The target, a HAD family phosphatase from Aggregatilinea (possibly one domain of it), has this sequence: MIKALILDFGGVIVRTEDYSPRLAWDRRLNLPPGSAERAVHGSEAWIQAQLGRLDDAAYWDAVAGALGLPPEQIPDFARDYFSGDRLNTELMDLVRGLRHERGLQTAILSNDRPQLAEKIRALGIEPLFDEIVISASLGVMKPNPRAYESVLAALHVAPEESVFVDDAPANIDGARVVGMHAIHFRENAGVRLGLESLLAEQGA

The starting binder is a nanobody of 112 residues: EVQLVESGGGLVQAGGSLRLSCVASGIPLSLFQQAWYRQPPGNERDWVATIVVDITLYADSVKGRFTVSRDNAKNTLYLQMNSLEPEDTATYYCWDQFGKIWGQGTLVTVSS

A model of the two together, with the target as the first chain:
Amino acid sequence: MIKALILDFGGVIVRTEDYSPRLAWDRRLNLPPGSAERAVHGSEAWIQAQLGRLDDAAYWDAVAGALGLPPEQIPDFARDYFSGDRLNTELMDLVRGLRHERGLQTAILSNDRPQLAEKIRALGIEPLFDEIVISASLGVMKPNPRAYESVLAALHVAPEESVFVDDAPANIDGARVVGMHAIHFRENAGVRLGLESLLAEQGA
Amino acid sequence: EVQLVESGGGLVQAGGSLRLSCVASGIPLSLFQQAWYRQPPGNERDWVATIVVDITLYADSVKGRFTVSRDNAKNTLYLQMNSLEPEDTATYYCWDQFGKIWGQGTLVTVSS
């Protein structure tokens, strides 16, 4: 019996739909296209930050150092870098309905910096989730089994009672190794259909 | 311009060993998430192994026989395959999570 829905944040709940502000900063800094994205999300600093081994100041200092970005420009850079991100409102409506109509528990399991918690509150979606588990606060990240086990323990559900949704194939594989049902996110319709199929198998 | 190129496939007898390589260009493999997948003839692509930082994960069907590793100096991902069985026959692909790209694959045929 499915009792819980667990969602990734990046690429699922919030998706980058406009990359042009990142490319504009590459040009402004006289760097190859993609440099900003590599420094922010494709770097050792990002891996260490997701594991809770770099605080926010140290993380942004590393990003700025990699880009030759003056420290006083970090706030403007960060704002612009994330300005193309959009909340997946259709998915949030689905989550809201599942909580109300099916009584499912819901959670976020994200590989991210601790500051993600503030972003979730600022988006106004925190009330839609019973648990928010962020890798940096946990000290481990997906696809490590301990990441999934932590959110399952927090929800008091068995792996087979849960559905995990993520856009990263390796994270889906990790969830299945732990015994969770998993949906590889490509679009909202896939989540709706996959969930309906799993719930129908319960004889409802 | 990011590319992953697999090599090391071939014909091997059951019980044998092969080491597959996946050489990356245009992207550093260090510290990112990579995986090996395989596609048996006429079937869908199946997950084999994942490596991220110092964590490795394996599908049950290969656990104890296959080992995934990286050589950061050579920007190369490896899959050491021991105790090969005919059921291991497939085209093997490497995958990089950050670049969201596949290699072109290398064929492994295990004869009985």

The site on the target combines a largely helical stretch from Glu37 to Leu51, a mostly loop segment from Val140 to Pro145, and a loop and helix from Asp167 to Val177. Every structure and binding outcome here comes from computation, and none from experiment. Each round makes replacements in the template, the best binder so far. Replaced residues always belong to the binder, and the partners they touch belong to the target.

Round 1 makes Leu31→Met, Leu57→Val and Lys100→His, in the binding loops CDR1, CDR2 and CDR3 respectively. The starting binder cannot be placed reliably on the target, so the old residues have no assignable partners. Relative to the template, these replacements make a poorer predicted binder. Its placement is still uncertain, leaving no contacts to explain the result.

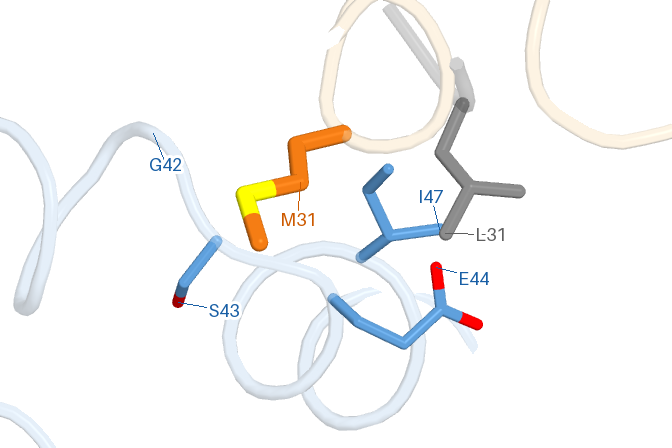
Leu31→Met is shown with the old side chain in gray, the new one in orange, and target Gly42, Ser43, Glu44 and Ile47 in blue. Only one of the repeated predictions is pictured each time, with dashes for its possible hydrogen bonds; only those that persist from model to model count as bonds in the text.

Round 2 makes Thr50→Ile in CDR2, where the threonine likewise has no known partner. If this replacement is built in, the target is expected to find the binder a tighter partner, and it enters the template. A definite binding arrangement emerges, with Ile50 against target Ala170. Isoleucine keeps threonine's branched shape but is wholly nonpolar, which probably suits the alanine methyl group.

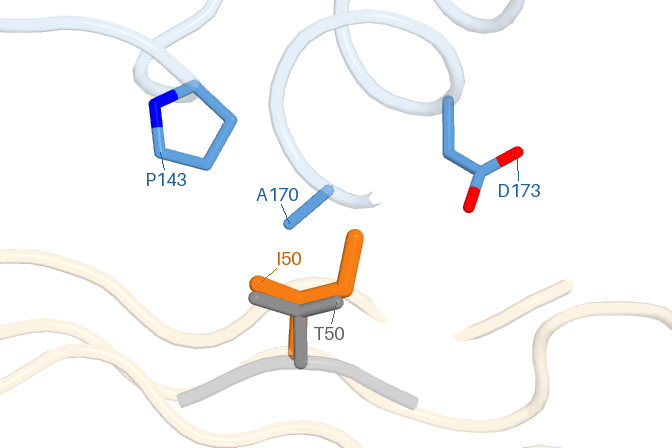
Thr50→Ile is shown with target Pro143, Ala170 and Asp173.

Round 3 combines Ile50→Thr, Val52→Leu and Ile55→Ala in CDR2. The old residues rest on target Ala170, Pro143 and Asn144 respectively. The flag on this set is a large predicted loss of affinity. The binder no longer has a dependable placement. Undoing Ile50 is a plausible cause given round 2, although the other replacements may contribute.

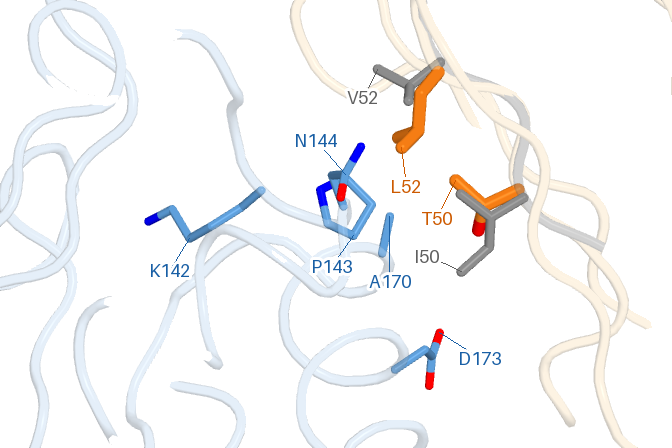
Val52→Leu and Ile50→Thr are shown with target Lys142, Pro143, Asn144 and Ala170.

Round 4 tries Gln33→Trp in CDR1. The glutamine lightly brushes target Met141, Lys142, Pro143, Ala170 and Asn171. The bottom line is much poorer predicted binding, and no trustworthy complex remains. Position 33 lies between two target segments, where there is probably too little room for a rigid indole ring.

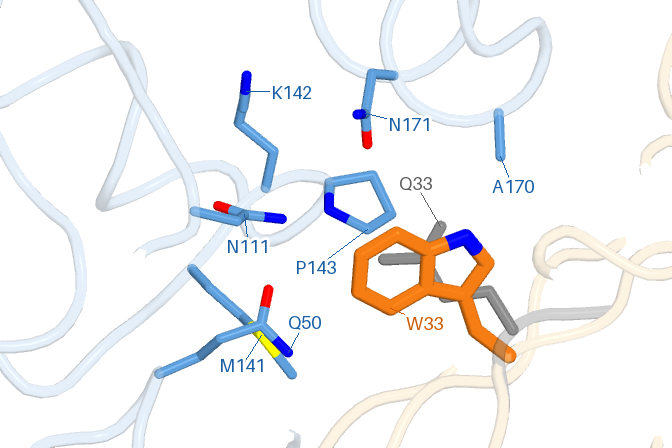
Gln33→Trp is shown with target Met141, Lys142, Pro143, Ala170 and Asn171.

Round 5 makes Phe32→Glu in CDR1, replacing a ring that lies against target Gly42. With this replacement, the modelled binder holds the target far more firmly, and Glu32 joins the template. The glutamate hydrogen-bonds to target Trp46 and touches Ile47. Nearby, binder Ile27 meets target Arg38, binder Leu31 trades target Ser43 for Ile47, and binder Gln33 hydrogen-bonds to target Asn171. The gain may come from the whole loop settling differently as well as from the glutamate's own bond.

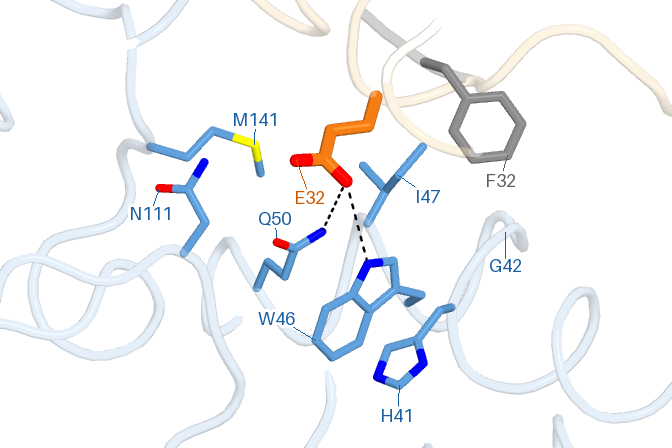
Phe32→Glu is shown with target Gly42, Trp46, Ile47 and Gln50.

Round 6 tries Asp54→Phe in CDR2, where the aspartate hydrogen-bonds to target Asn144. Compared with the template, the result is a far poorer predicted binder, with no settled position on the target. Phenylalanine cannot accept that hydrogen bond, and its bulk may compound the loss.

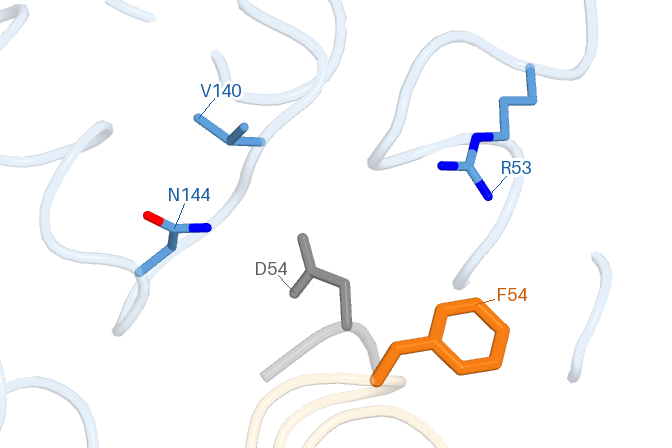
Asp54→Phe is shown with target Arg53, Val140 and Asn144.

Round 7 brings together Pro28→Trp and Glu32→Tyr in CDR1 with Val53→Phe in CDR2. Pro28 touches target Arg38, Glu32 bonds to Trp46, and both Glu32 and Val53 lean on Ile47. If these go in, the target is predicted to find the binder a much looser partner. The complex becomes ill-defined. The added aromatic rings may crowd the target's helical stretch, but none can be blamed individually.

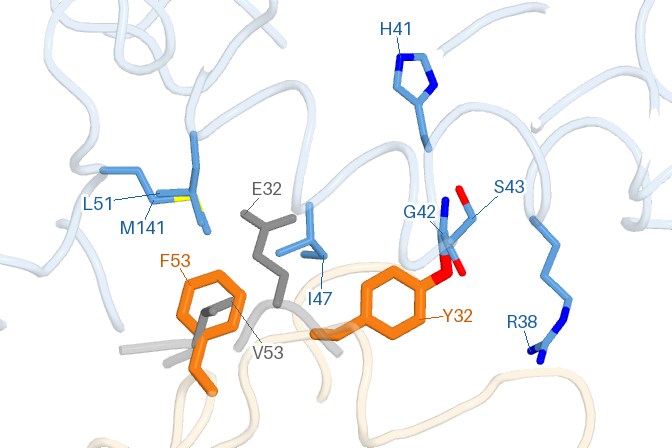
Glu32→Tyr and Val53→Phe are shown with target His41, Gly42, Ile47, Leu51 and Met141.

Round 8 makes Leu31→Tyr, Ile55→Leu and Phe98→Ser. Leu31 contacts target Glu44 and Ile47, Ile55 contacts Asn144, and Phe98 in CDR3 lies across Glu37, Arg38, His41 and Gly42. This combination is flagged for a large computed drop in affinity. It yields no reliable arrangement to inspect. Serine could hardly cover the surface that the phenyl ring does, though that effect is not isolated here.

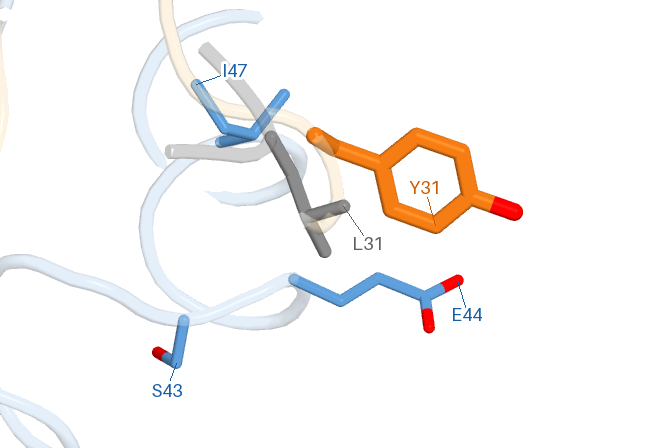
Leu31→Tyr is shown with target Ser43, Glu44 and Ile47.

Round 9 combines Gln33→Met, Val52→Asn and Ile55→His. Gln33 touches target Ala170 and bonds to Asn171, Val52 sits against Met141 and Pro143, and Ile55 meets Asn144. The bottom line is improved predicted binding, and all three are carried forward.

Met33 gives up the hydrogen bond and nestles between target Pro143 and Ala170. Asn52 keeps contact with Pro143 while bonding to the backbone of target Lys142, and His55 reaches Pro145 as well as Asn144. Elsewhere, binder Val53 now touches target Met141, binder Asp54 bonds to that residue's backbone, and binder Trp95 meets target Ala168. A closer fit of CDR2 along the target loop is a likely reason, with the credit belonging to the set.

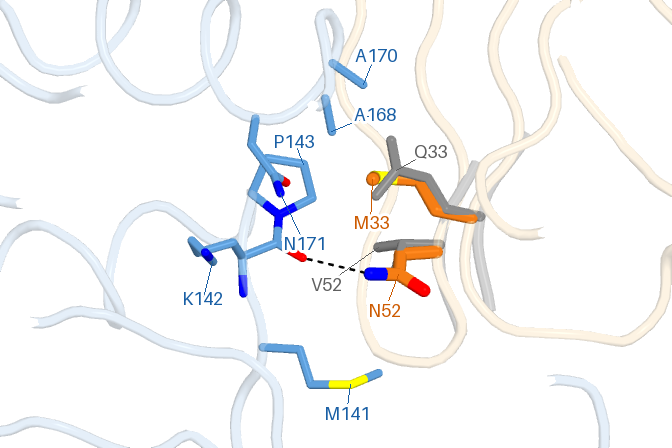
Gln33→Met and Val52→Asn are shown with target Met141, Lys142, Pro143, Ala170 and Asn171.

Round 10 tries His55→Trp, where the histidine lies on target Asn144 and Pro145. With tryptophan, the binder is expected to hold the target far less firmly. The new ring contacts Pro143 and Asn144, but binder Asp54 loses its bonds to target Met141 and Asn144, and binder Leu57 leaves target Pro143. The larger ring seems to make room for itself at its neighbours' expense.

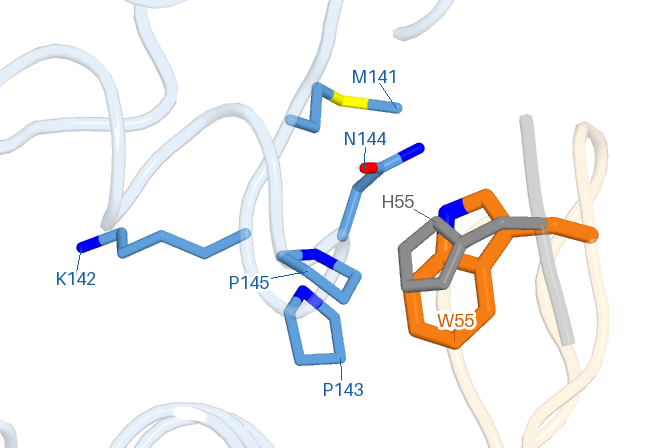
His55→Trp is shown with target Pro143, Asn144 and Pro145.

Round 11 makes Leu31→Glu, at a leucine that now rests on target Ser43 and Glu44. Relative to the template, this gives a poorer binder in the prediction. The new carboxylate sits close to that of target Glu44, so repulsion between like charges is the probable cost.

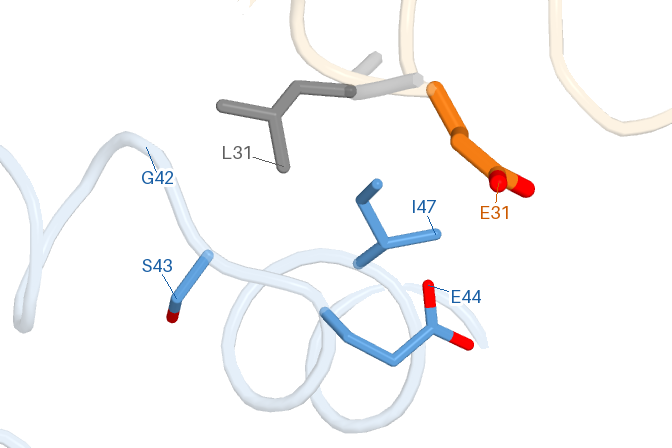
Leu31→Glu is shown with target Ser43, Glu44 and Ile47.

Round 12 tries Asn52→Asp. The asparagine bonds to the backbone of target Lys142 and touches Pro143. If aspartate takes its place, the target is predicted to find a much looser partner. Asp52 only grazes target Met141, Pro143 and Asn144, while binder Val53 loses Met141 and binder Asp54 loses its hydrogen bonds. Aspartate has nearly the same shape as asparagine, which suggests that the missing amide donor matters, or the extra negative charge near binder Asp54.

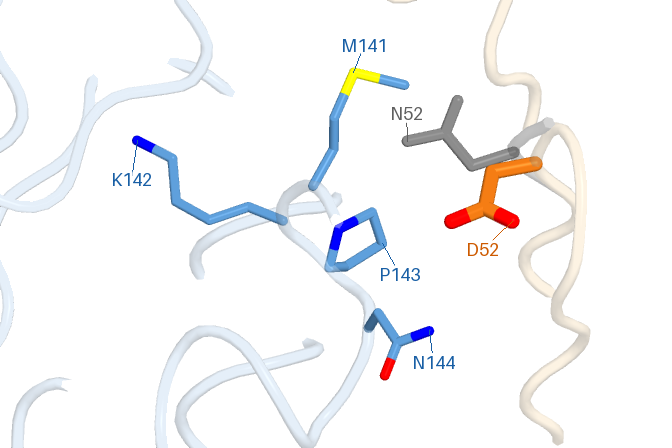
Asn52→Asp is shown with target Met141, Lys142, Pro143 and Asn144.

Round 13 combines Met33→Ile, Phe98→Tyr and Lys100→Pro. Met33 touches target Pro143 and Ala170, Phe98 covers Glu37, Arg38, His41 and Gly42, and Lys100 forms a salt bridge with Asp167. The flag here is a predicted loss of affinity.

Ile33 retains only Pro143, Tyr98 bonds to the Arg38 backbone but leaves Glu37, and Pro100 has no lasting partner. Binder Glu32 gains bonds to target Trp46 and Gln50, and binder Val53 shifts from target Met141 to Leu51. The new hydrogen bonds apparently fail to repay the lost salt bridge and nonpolar contact.

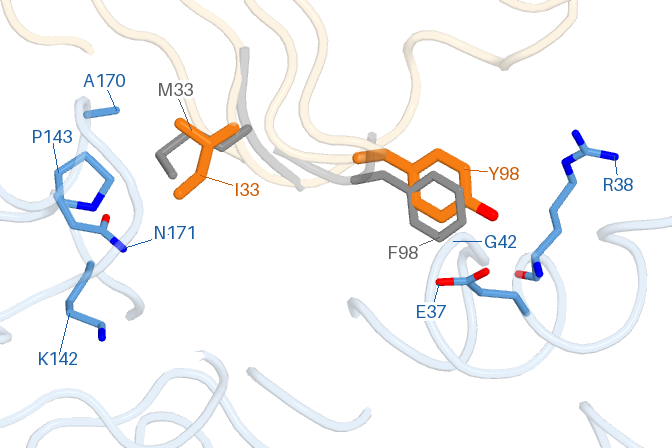
Phe98→Tyr and Met33→Ile are shown with target Glu37, Arg38, Gly42, Pro143 and Ala170.

Round 14 makes Ile50→Trp, at the residue resting on target Ala170. The bottom line is far poorer computed binding, and the binder can no longer be placed with confidence. Taken with the threonine results, this suggests a space that suits a nonpolar side chain of only moderate size.

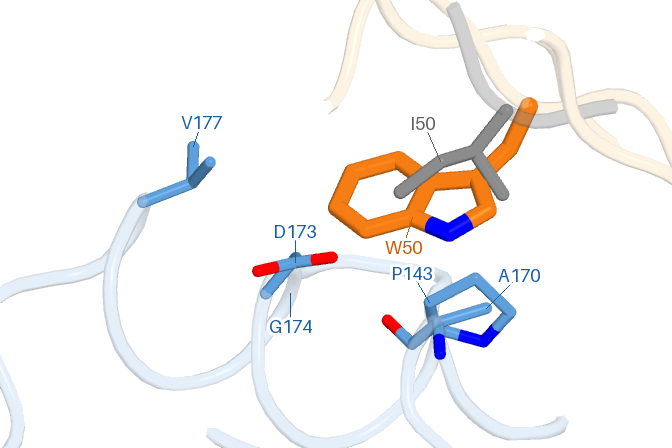
Ile50→Trp is shown with target Pro143, Ala170, Asp173, Gly174 and Val177.

Round 15 tries Asp54→Ser, where the aspartate bonds to target Asn144 and the Met141 backbone. With serine, the modelled binder holds the target much less firmly. Ser54 just skims Asn144, and binder Val53 loses target Met141. Since a small polar residue and a large nonpolar one both fare badly here, the carboxylate's reach and hydrogen bonding are probably what count.

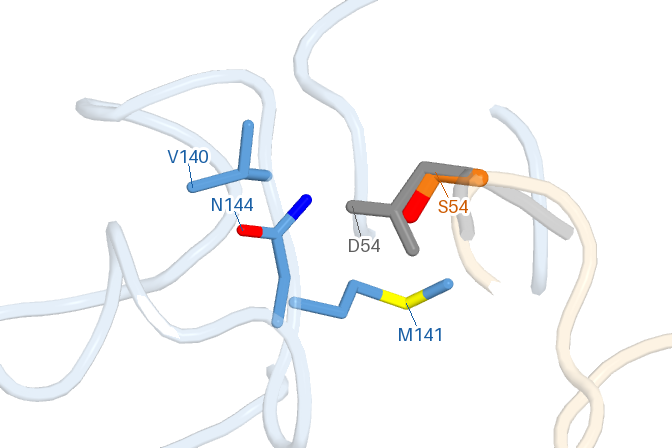
Asp54→Ser is shown with target Val140, Met141 and Asn144.

Round 16 makes Leu57→Val on its own. The leucine lies against target Pro143 and Pro145. Set beside the template, this variant is a far poorer predicted binder. Val57 touches target Val177 instead, and binder Trp95 loses target Ala168. Valine, one carbon shorter, seems unable to reach the proline rings, so even a conservative replacement can be costly.

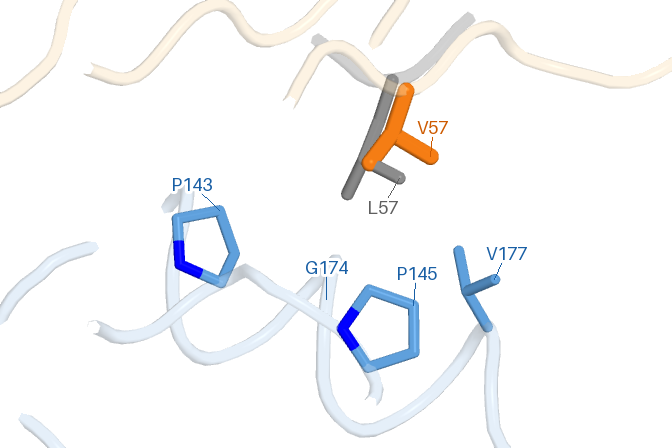
Leu57→Val is shown with target Pro143, Pro145, Gly174 and Val177.

Round 17 combines Leu31→Thr, Glu32→Arg and Ile50→Pro. Leu31 contacts target Ser43 and Glu44, Glu32 in this template only brushes Trp46, Ile47 and Gln50, and Ile50 sits on Ala170. If these are introduced, the target is expected to find the binder a far looser partner.

Thr31 keeps only Glu44, Arg32 bonds to the backbone of target His41, and Pro50 touches Ala170 and Asp173. Binder Asp46 also ceases to sit near the like charge of target Asp173. These contacts do not explain so large a loss, though proline may strain the binder's backbone.

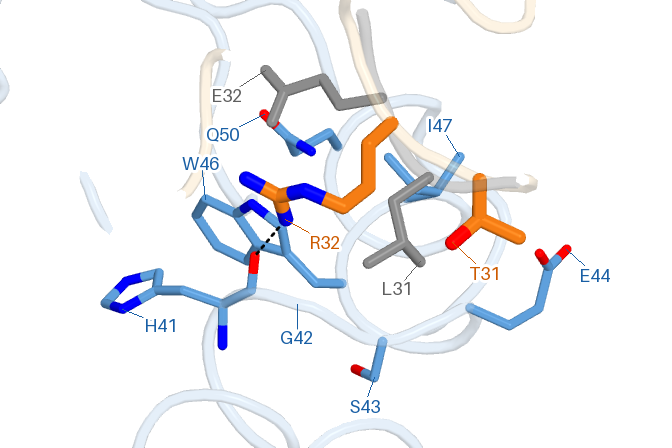
Leu31→Thr and Glu32→Arg are shown with target His41, Ser43, Glu44, Trp46 and Ile47.

Round 18 makes Ser30→Met in CDR1 with Trp95→Phe and Gln97→Val in CDR3. Ser30 has no consistent partner, Trp95 spreads over target Ala168, Pro169 and Ala170, and Gln97 grazes Ala168. The flag on this set is a large predicted affinity loss, with no credible placement left. Shrinking Trp95 is the likeliest cause, but it is not tested alone.

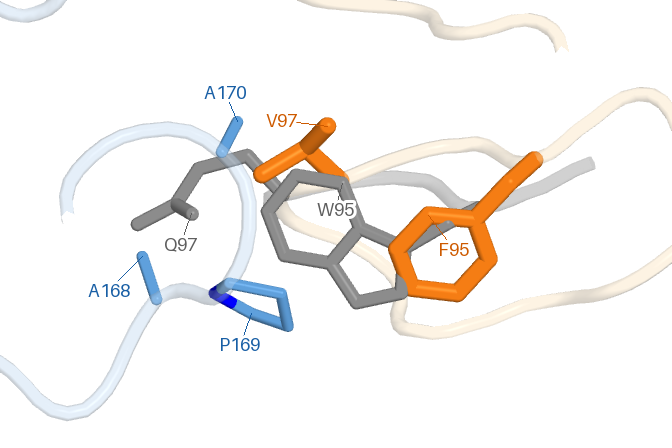
Trp95→Phe and Gln97→Val are shown with target Ala168, Pro169 and Ala170.

The best design overall is the template from round 9, which carries Phe32→Glu, Gln33→Met, Thr50→Ile, Val52→Asn and Ile55→His. It has a confidently modelled interface and is predicted to bind far better than the start.

Its sequence is: EVQLVESGGGLVQAGGSLRLSCVASGIPLSLEMQAWYRQPPGNERDWVAIINVDHTLYADSVKGRFTVSRDNAKNTLYLQMNSLEPEDTATYYCWDQFGKIWGQGTLVTVSS

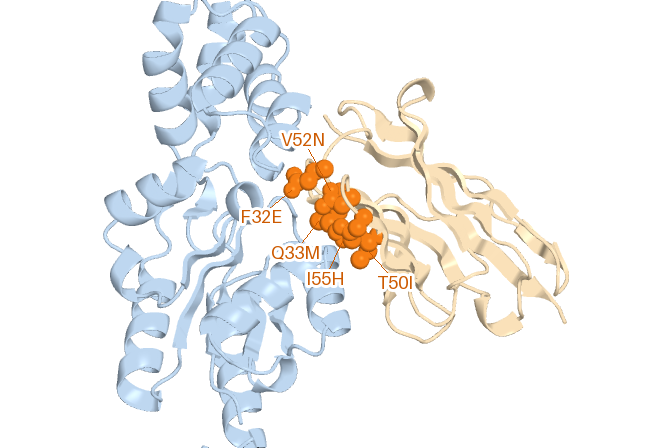
The whole final complex is shown with the target in pale blue, the binder in pale orange, and side chains that differ from the start as orange spheres.

Against this target, the predictions favor a CDR2 closely matched to target Met141 through Pro145 and to Ala170. That means a medium nonpolar isoleucine at binder position 50, a neutral amide at 52, a hydrogen-bonding aspartate at 54 and leucine's reach at 57. Histidine at 55 and flexible methionine at 33 are favored as part of a set with Asn52. In CDR1, leucine is preferred to glutamate at 31, and glutamate to phenylalanine at 32, although Glu32 ends with only light contacts.

The favored design also keeps Trp95 and Phe98 as broad aromatic contacts and Lys100 opposite target Asp167, though these are only ever replaced in combinations. The binder's framework contributes untested contacts too: Tyr37 bonds to target Asp173 and the backbone of Pro169 and Ala170, Trp47 lies on target Asp173 and Val177, and Trp102 rests on target Pro169. The predictions argue against tryptophan at binder positions 33, 50 or 55, negative charge at 31 or 52, a shorter side chain at 57, and giving up the carboxylate at 54.